User: The target is a DUF5817 domain-containing protein from Thermoplasmata, and the binder is a 91-residue minibinder.
Target sequence: MMFAVVACRECLKKRMVDLADKTSTCPYCGTSGPHKNLNIYFQSEDQSLVRAALRQLTGFVPPVEKKSTSDADPYSTLEYRYEHCHSVDEKMRVLAEGLTAVYGEFTFEDLEKIEPKHAEKYLKAMLVEGYVHETKYGRYTA
Starting binder sequence: SLIDELIQLLNIAEVDINIANNLMSEIQEIQKELREKRRKYGKDDPEVQRLKQEIREYLDKKEKVEQDVIKELELIIDTIDMIPFKYFNNQ

Backbone model:
């Protein structure tokens, strides 16, 4: 199955759609319409990753229904981007942006799940480079 | 007394927490200057490198103060555990 974040054609609010369906109804304005020609902001087979992207774009997503597939799915998208980095500096920027996009404010443990070997070294480096800052003890954001 | 010791430990911890919070704010100010200078002059500019070194030094200071806070909180917990529960509640 493929899920996507799109903008509603009528009210322009961001929402999730299942691209396996041909049509859907906007939960905000009630407009029904086809999925063809939608501007897709992000798509994935993993619904949890699409919901995380929607949260980043809107700043709020209603409580996730029981149909969420896995907590590890936000890590899978970020880990894919991270795995394709070519330098330590690029890794730090991807981590800073990606962890902030997923969590808003992330912890050392959130970082450690993606980079268990170098997490402490990279967090300190991200702070030194100014890619992230500490908002309160143990909480970081870009 | 144990209560007097607890009050003293709480006061010491409060001072160190304030120091750590001030260091956090100072680091953020240096990070703002760092981002501005890097945008303007590039990553290899000597001032950019100096600001990064200053951030490292402040981060090291903050870490040491945070370790002190943890030790002080552990002592506070140990001091509370020395006060018998029935004695504390009956006073």
């Amino acid at each position: 199955m493929m899920f996507a974040v799109v903008a509603c054609r009528e009210c322009l609010k961001k929402r999730m759609v299942d691209l396996a369906d041909k049509t859907s109804t906007c939960p905000y304005c009630g407009t029904s319409g086809p999925h063809k020609n939608l501007n897709i902001y992000f798509q994935s087979e993993d619904q949890s990753l699409v919901r995380a992207a929607l949260r980043q774009l809107t700043g709020f997503v209603p409580p996730v229904e029981k149909k969420s597939t896995s907590d590890a799915d936000p890590y899978s998208t970020l880990e894919y981007r991270y795995e394709h980095c070519h330098s330590v500096d690029e890794k730090m920027r991807v981590l800073a942006e990606g962890l902030t996009a997923v969590y808003g404010e992330f912890t050392f443990e959130d970082l450690e799940k993606i980079e268990p070997k170098h997490a402490e070294k990279y967090l300190k480096a991200m702070l030194v480079e100014g890619y992230v800052h500490e908002t309160k003890y143990g909480r970081y954001t870009a | 007394s144990l209560i007097d010791e607890l009050i003293q430990l709480l006061n010491i911890a409060e001072v160190d927490i304030n120091i750590a919070n001030n260091l956090m704010s100072e680091i953020q100010e240096i990070q703002k200057e760092l981002r501005e200078k890097r945008r303007k002059y590039g990553k290899d500019d000597p001032e950019v490198q100096r600001l990064k070194q200053e951030i490292r030094e402040y981060l090291d200071k903050k870490e040491k103060v945070e370790q002190d806070v943890i030790k002080e909180l552990e002592l506070i917990i140990d001091t509370i555990d020395m006060i018998p529960f029935k004695y504390f509640n009956n006073q």
Both the structures and the effects on binding discussed here are computed, and no experiment has tested them. Round 1 changes L59Q + I70V, both on the binder's helix 2. L59 packs against the target's L127, and I70 just reaches the target's Y137. What happens?

Reply: The pair is expected to hurt, so the starting design stays the incumbent. Q59 makes only marginal contact with L127, and V70 has no lasting contact with the target. A likely reason is that polar Q suits greasy L127 less well than L does, though the two changes aren't separated.

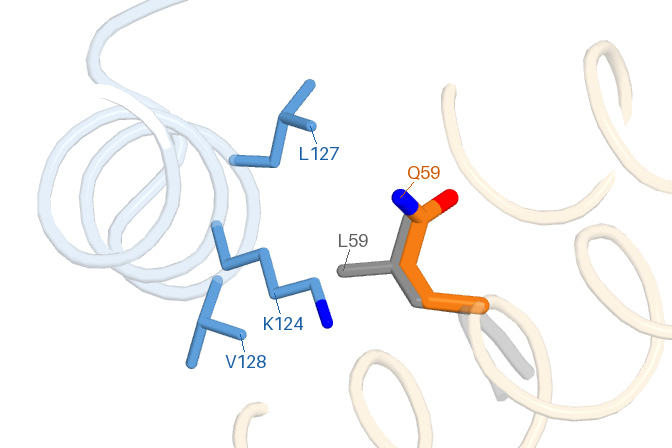
L59Q beside the target's K124, L127 and V128, with the old side chain in gray, the new one in orange and the target in blue. In every panel, a dashed line is a polar contact in that particular model; a bond that most other predictions lack is treated as absent in the text.

User: Round 2 tries K62R + E66S, again on helix 2. K62 forms a salt bridge with the target's E134. E66 packs on the target's Y137 but also sits near E134, which carries the same negative charge. Does the swap pay off?

Reply: It ranks lower in the predictions, and the incumbent is unchanged. R62 keeps the salt bridge with E134, S66 still packs on Y137, and the like-charge pairing is gone. The binder's pose shifts, but these contacts don't explain the loss.

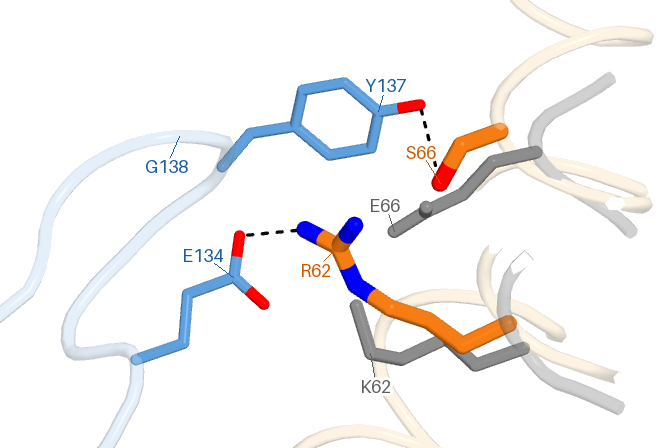
K62R and E66S near the target's E134, Y137 and G138.

User: Round 3 goes back to E66 with a greasy replacement: I55V + E66L. I55 packs on the target's V128 from helix 2. Is a more hydrophobic surface at 66 better?

Reply: The calculation disfavors this pair, so neither change is kept. V55 still packs on V128 and L66 on Y137. The pose shifts, and binder residue N21 gains hydrogen bonds to Y137 through both its backbone and its side chain, while M24 now packs there too. Extra contacts evidently don't guarantee a better prediction, and nothing here shows where the loss comes from.

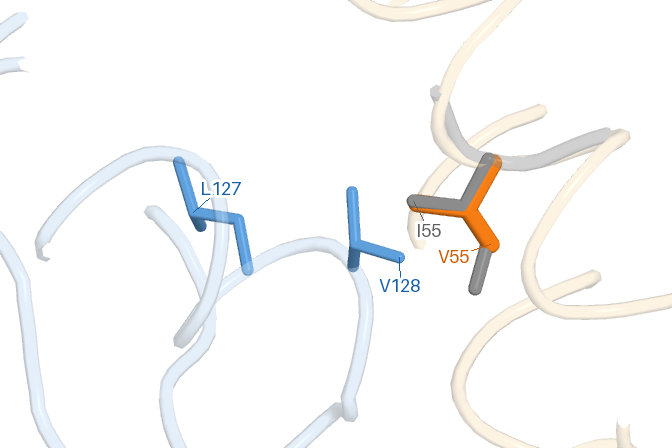
I55V against the target's L127 and V128, with the old binder laid onto the new pose.

User: Round 4 is I55S + R56H. These helix 2 neighbors both pack on the target's V128. How does the pair fare?

Reply: It is a much poorer predicted binder, and the incumbent holds. The model finds no placement it can trust, so there are no new contacts to interpret. One plausible factor is that S55 is small and polar where I55 offered a greasy surface to V128, but R56H changed at the same time.

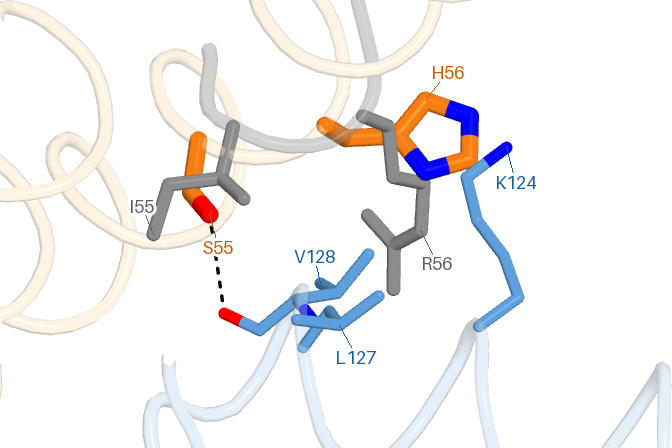
I55S and R56H beside the target's K124, L127 and V128.

User: Round 5 moves to helix 1 with Q31L + E66S. The side chain of Q31 hydrogen-bonds to the backbone of the target's L127 and V132, and it packs on G130. E66 is still the residue between Y137 and E134. What do the predictions say?

Reply: They show a large loss, and the incumbent stays. The pose is too uncertain to say what L31 or S66 touches. L can't replace the hydrogen bonds made by the Q31 side chain, which may matter here, though E66S could also contribute.

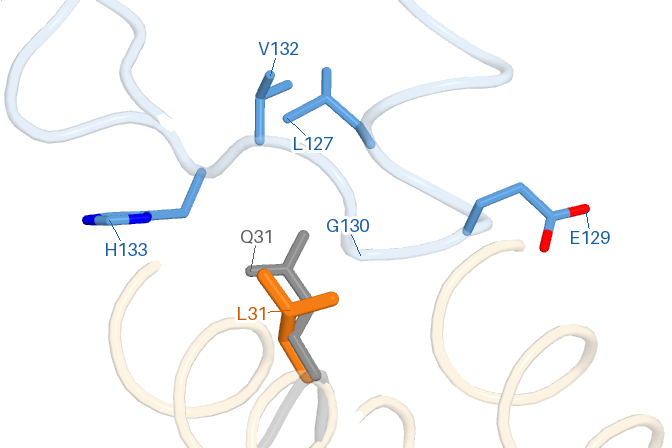
Q31L near the target's L127, E129, G130, V132 and H133, with the variant laid onto the earlier design's pose.

User: Round 6 tests Q31M + L34K. Q31 has the same backbone hydrogen bonds as before, and L34, further along helix 1, packs on the target's E129. K34 would put a positive charge near that E. Does it help?

Reply: The pair ranks far lower, so both original residues remain. Once more the model offers no dependable pose, and whether K34 ever meets E129 is unknown. M31, like L31, lacks a side chain that can hydrogen-bond to the backbone in the usual way, a possible cause that this pair can't isolate.

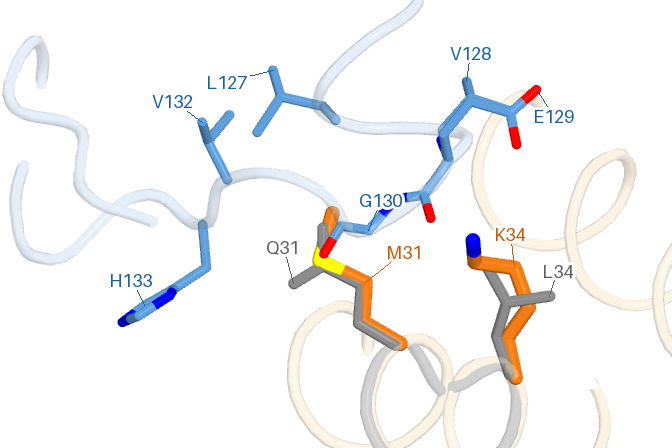
Q31M and L34K around the target's L127 to G130, V132 and H133, laid onto the earlier design's pose.

User: Round 7 combines M24N + L59Q. M24, on helix 1, packs on the target's E134 and K136, and L59 packs on L127. Where does this land?

Reply: It is a predicted loss, and the incumbent is unchanged. The N24 side chain hydrogen-bonds to the backbone of E134, but its packing on E134 and K136 is gone. Q59 does keep its contact with L127 this time. Smaller N24 may give up more in packing than its hydrogen bond returns, but L59Q could share the blame.

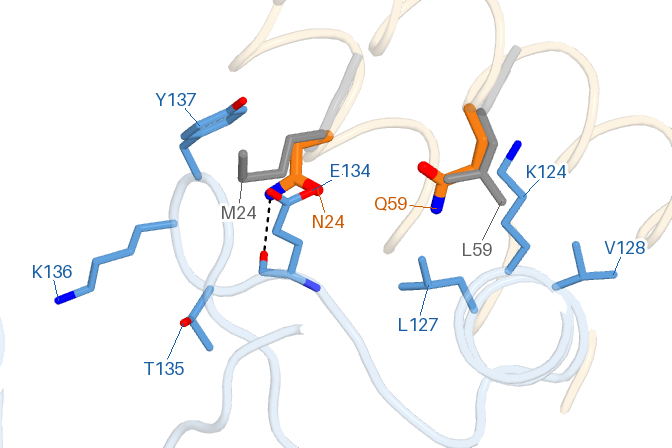
M24N and L59Q with the target's K124, L127, V128 and E134 to Y137.

User: Round 8 is L59Q + E66K. L59 packs on L127, and E66 packs on Y137 near the like-charged E134. K66 would reverse that charge. Is it an improvement?

Reply: The calculation strongly disfavors it, and nothing carries forward. No reliable pose emerges, so a K66 pairing with E134 can't be confirmed. Opposite charges look attractive on paper, but that isn't enough to rescue this pair, and the two changes can't be told apart.

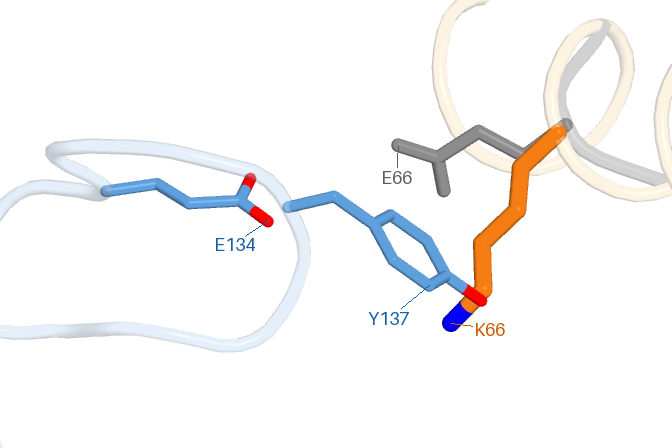
E66K near the target's E134 and Y137, laid onto the earlier design's pose.

User: Round 9 changes one residue, K52L. On helix 2, K52 packs on the target's V128 and E129 and forms a salt bridge with E129. Can a greasy side chain do the job?

Reply: Not as well, by this estimate: K52L is expected to hurt. L52 still packs on V128 and E129, and after a shift in pose L59 also packs on V128. What disappears is the salt bridge with E129. Since this is the only change, losing the positive charge is the likeliest reason. K52 stays in the incumbent.

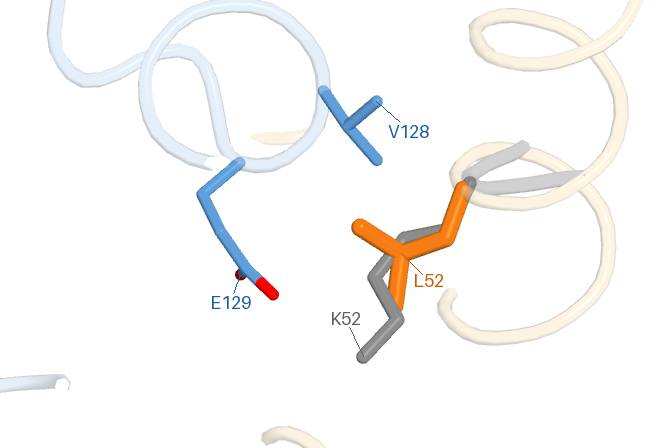
K52L beside the target's V128 and E129, with the old binder laid onto the new pose.

User: Round 10 is also a single change, Q28Y on helix 1. Q28 packs on the target's H133, and its side chain hydrogen-bonds to the backbone of E134. What does Y do there?

Reply: Q28Y is favored by the calculation and becomes the new incumbent. The hydrogen bond to E134 is lost and the pose shifts, while Y28 keeps packing on H133. Y is larger and aromatic, so it probably suits the aromatic ring of H133 better than Q does.

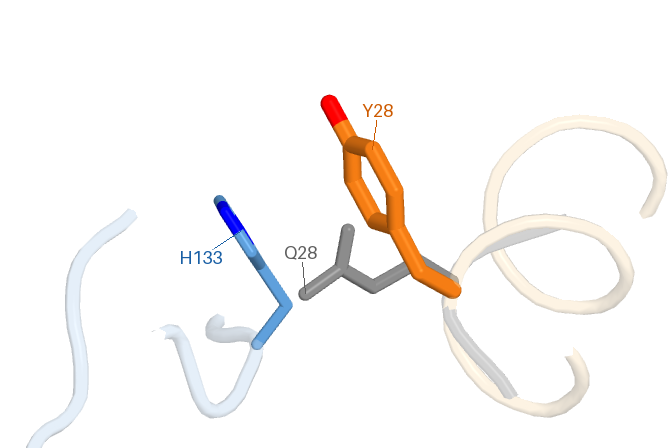
Q28Y against the target's H133, with the old binder laid onto the new pose.

User: Round 11 builds on Y28 with L59R + D78R. L59 packs on L127, and D78, also on helix 2, has no steady contact with the target. Does the added positive charge help?

Reply: The pair ranks lower, so the Y28 design remains the incumbent. R59 packs on L127 and gains a salt bridge with E134, but the pose shifts and the binder's D60 loses its salt bridge with the target's K124. That exchange may bring no net benefit. R78 still touches nothing steadily.

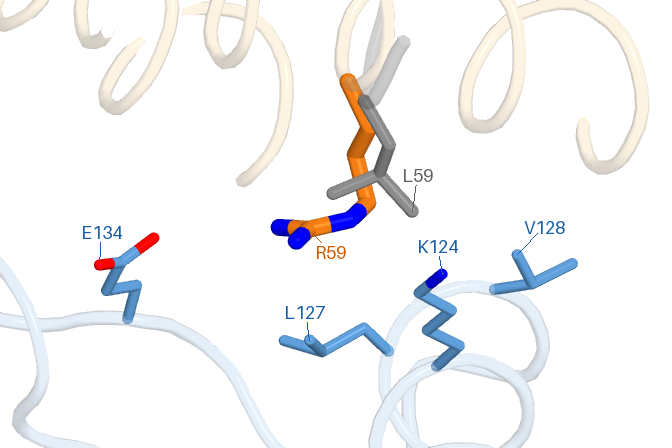
L59R near the target's K124, L127, V128 and E134.

User: Round 12 isolates position 31 with Q31E. E is close to Q in size but negatively charged. Q31 still hydrogen-bonds to the backbone of L127 and V132 and packs on G130. Is the charge tolerated?

Reply: Q31E brings a large predicted loss, and Q31 stays. The model has no trustworthy pose for it. With nothing else changed, the effect belongs to this position, and the likely culprit is the negative charge, since the two side chains are so alike in size.

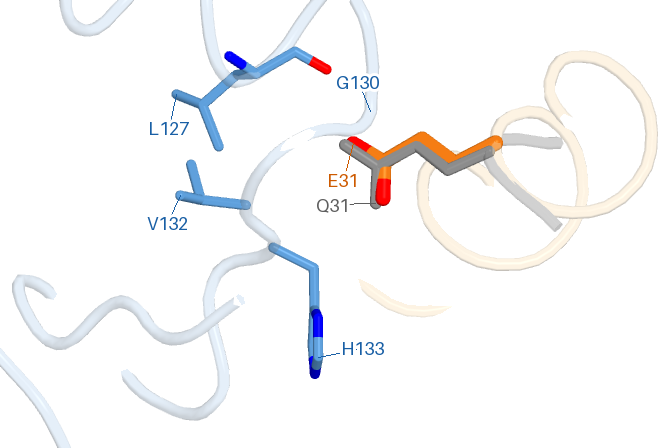
Q31E near the target's L127, G130, V132 and H133.

User: Round 13 is I70Y. In the incumbent, I70 on helix 2 has no steady contact with the target. Could a larger aromatic side chain find one?

Reply: It makes essentially no difference to the prediction, so the incumbent keeps I70. The pose shifts, but Y70 finds no steady contact either. A position that doesn't engage the target would be expected to have little influence.

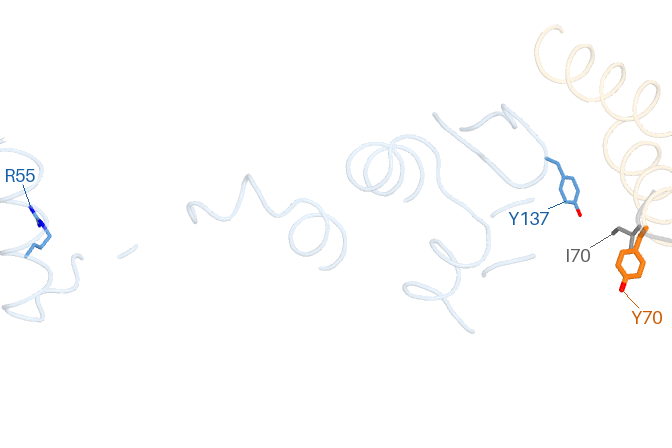
I70Y with the target's R55 and Y137 drawn nearby.

User: Round 14 is Y28L + L34A, both on helix 1. Y28 packs on H133 and L34 on E129. What if both are trimmed?

Reply: The trimmed version is a poorer predicted binder, and the incumbent stands. L28 still packs on H133, but A34 has no steady contact, and with the pose shifted, the binder's R35 loses its hydrogen bond to the backbone of G130. Losing the aromatic ring at 28 may contribute, though L34A is mixed in.

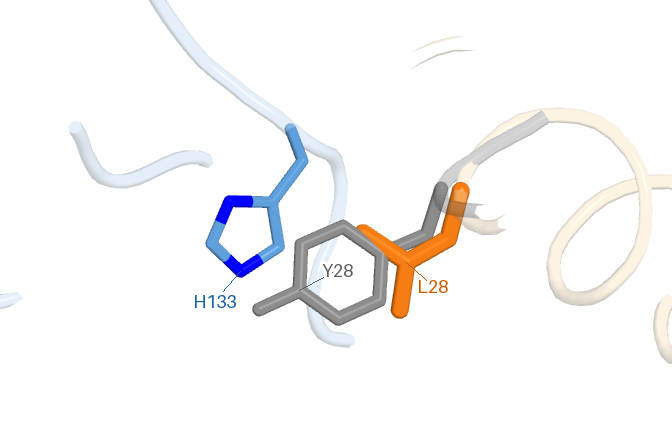
Y28L against the target's H133.

User: Round 15 takes E66L alone. E66 packs on Y137 and sits near like-charged E134. Does L do better without a partner change?

Reply: No, E66L is a predicted loss on its own, and E66 is retained. L66 still packs on Y137 and the repulsive charge is removed, yet the pose shifts and the ranking falls. The contacts don't account for it.

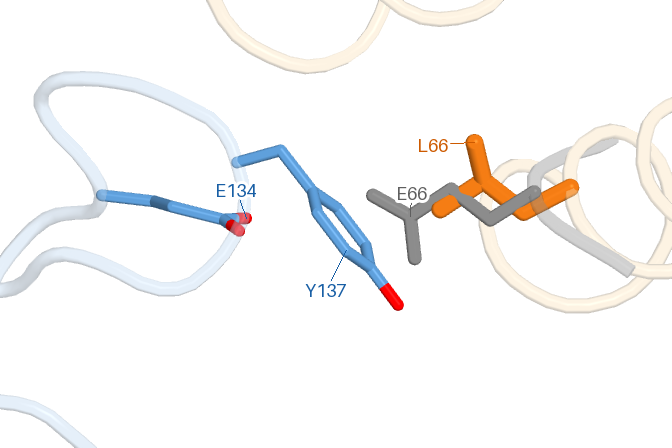
E66L near the target's E134 and Y137.

User: Round 16 is M24R + E66D. M24 packs on E134 and K136 from helix 1. D66 would keep the negative charge on a shorter side chain. Which way does this go?

Reply: It ranks higher, and both changes join Y28 in the new incumbent. R24 packs on E134 and K136, and D66 packs on Y137 without the close like-charge contact to E134. The pose shifts, and K52 now packs on E129. Positive R24 beside negative E134 is a plausible source of the gain, but E66D may share it.

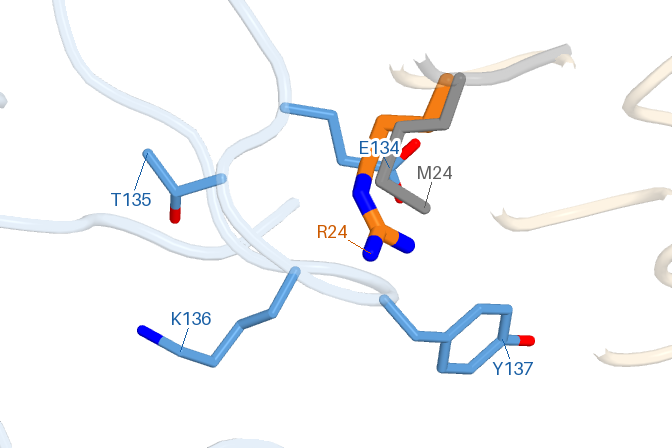
M24R near the target's E134 to Y137, with the old binder laid onto the new pose.

User: Round 17 is L34V + D68K. L34 packs on E129, while D68 on helix 2 has no steady contact with the target. Does this pair matter?

Reply: It is a predicted gain, so V34 and K68 enter the incumbent. Oddly, V34 makes only slight contact with V128 and E129, and K68 touches nothing steadily. The contacts don't explain the gain, and neither change can claim it.

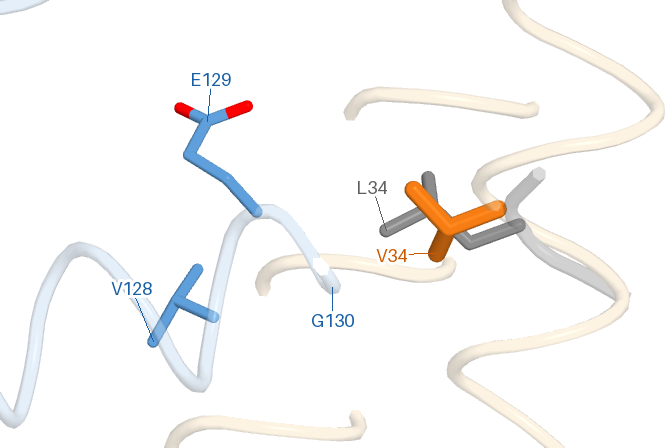
L34V near the target's V128, E129 and G130.

User: Round 18 is R38I + D66R. On helix 1, R38 forms a salt bridge with E129 and hydrogen-bonds to its backbone. D66 packs on Y137. What follows?

Reply: A large predicted loss follows, and the incumbent is kept. I38 has no steady contact, R66 still packs on Y137, and R24 gains a hydrogen bond to the backbone of T135. Meanwhile Q31 stops packing on G130, and R35 loses its hydrogen bond to that residue's backbone. Uncharged I38 can't pair with E129, a likely factor, though D66R came with it.

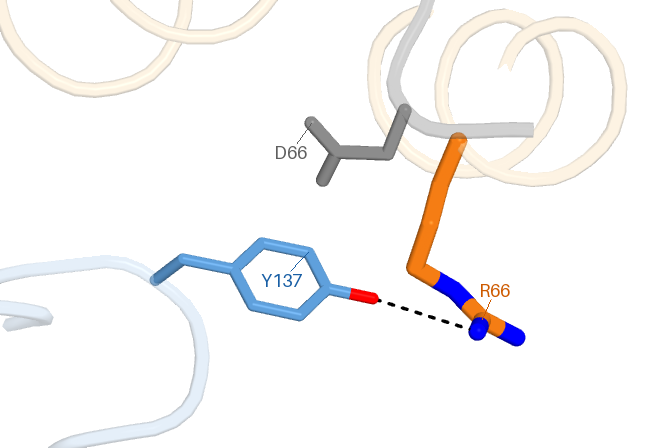
D66R beside the target's Y137.

User: Which design comes out on top overall, and what does its sequence look like?

Reply: The round 17 incumbent does, carrying M24R + Q28Y + L34V + E66D + D68K. It is a far better predicted binder than the starting design.
Final binder sequence: SLIDELIQLLNIAEVDINIANNLRSEIYEIQKEVREKRRKYGKDDPEVQRLKQEIREYLDKKEKVDQKVIKELELIIDTIDMIPFKYFNNQ

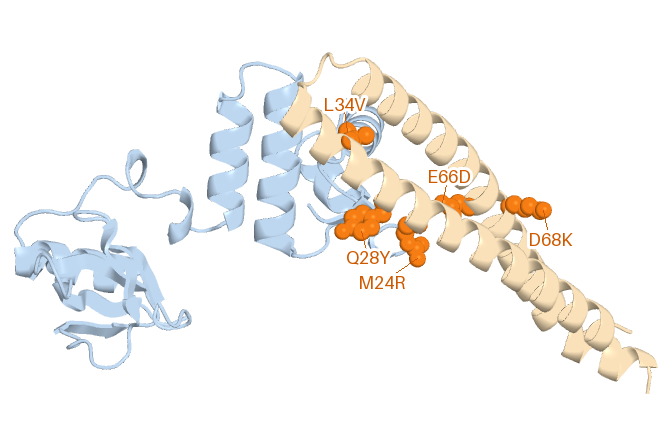
The whole final complex, with the target in pale blue, the binder in pale orange and the side chains that differ from the start as orange spheres.

User: So what does this target want from a binder?

Reply: The predictions favor two binder helices against the target's stretch from K124 to Y137, each position with its own needs.

On helix 1, keep Q31: L, M and E all come with large losses, and E does so alone. A neutral side chain that can hydrogen-bond to the backbone seems to be needed. Y at 28 is the clearest gain, an aromatic partner for H133. R at 24 looks good near E134, though it was only tried with E66D. Keep R38 for E129, with the caution that its replacement was tested only alongside D66R. At 34, V belongs to the best design, but its own effect is unknown.

On helix 2, K52 should stay positive to pair with E129, as the single change to L shows. Greasy L59 facing L127 is the safer choice, since every version with Q or R ranks lower, always with another change present. I55 against V128 also looks worth keeping, with the same caveat. K62 pairs with E134, and D60 with K124. At 66, a short acidic D sits in the best design, while L alone hurts, and S, K and R appear only in losing pairs.

Avoid giving up charge pairs for grease, and don't judge a change by its contact count: some variants gain contacts and still rank lower. Positions that don't touch the target, such as 70, may offer little to win.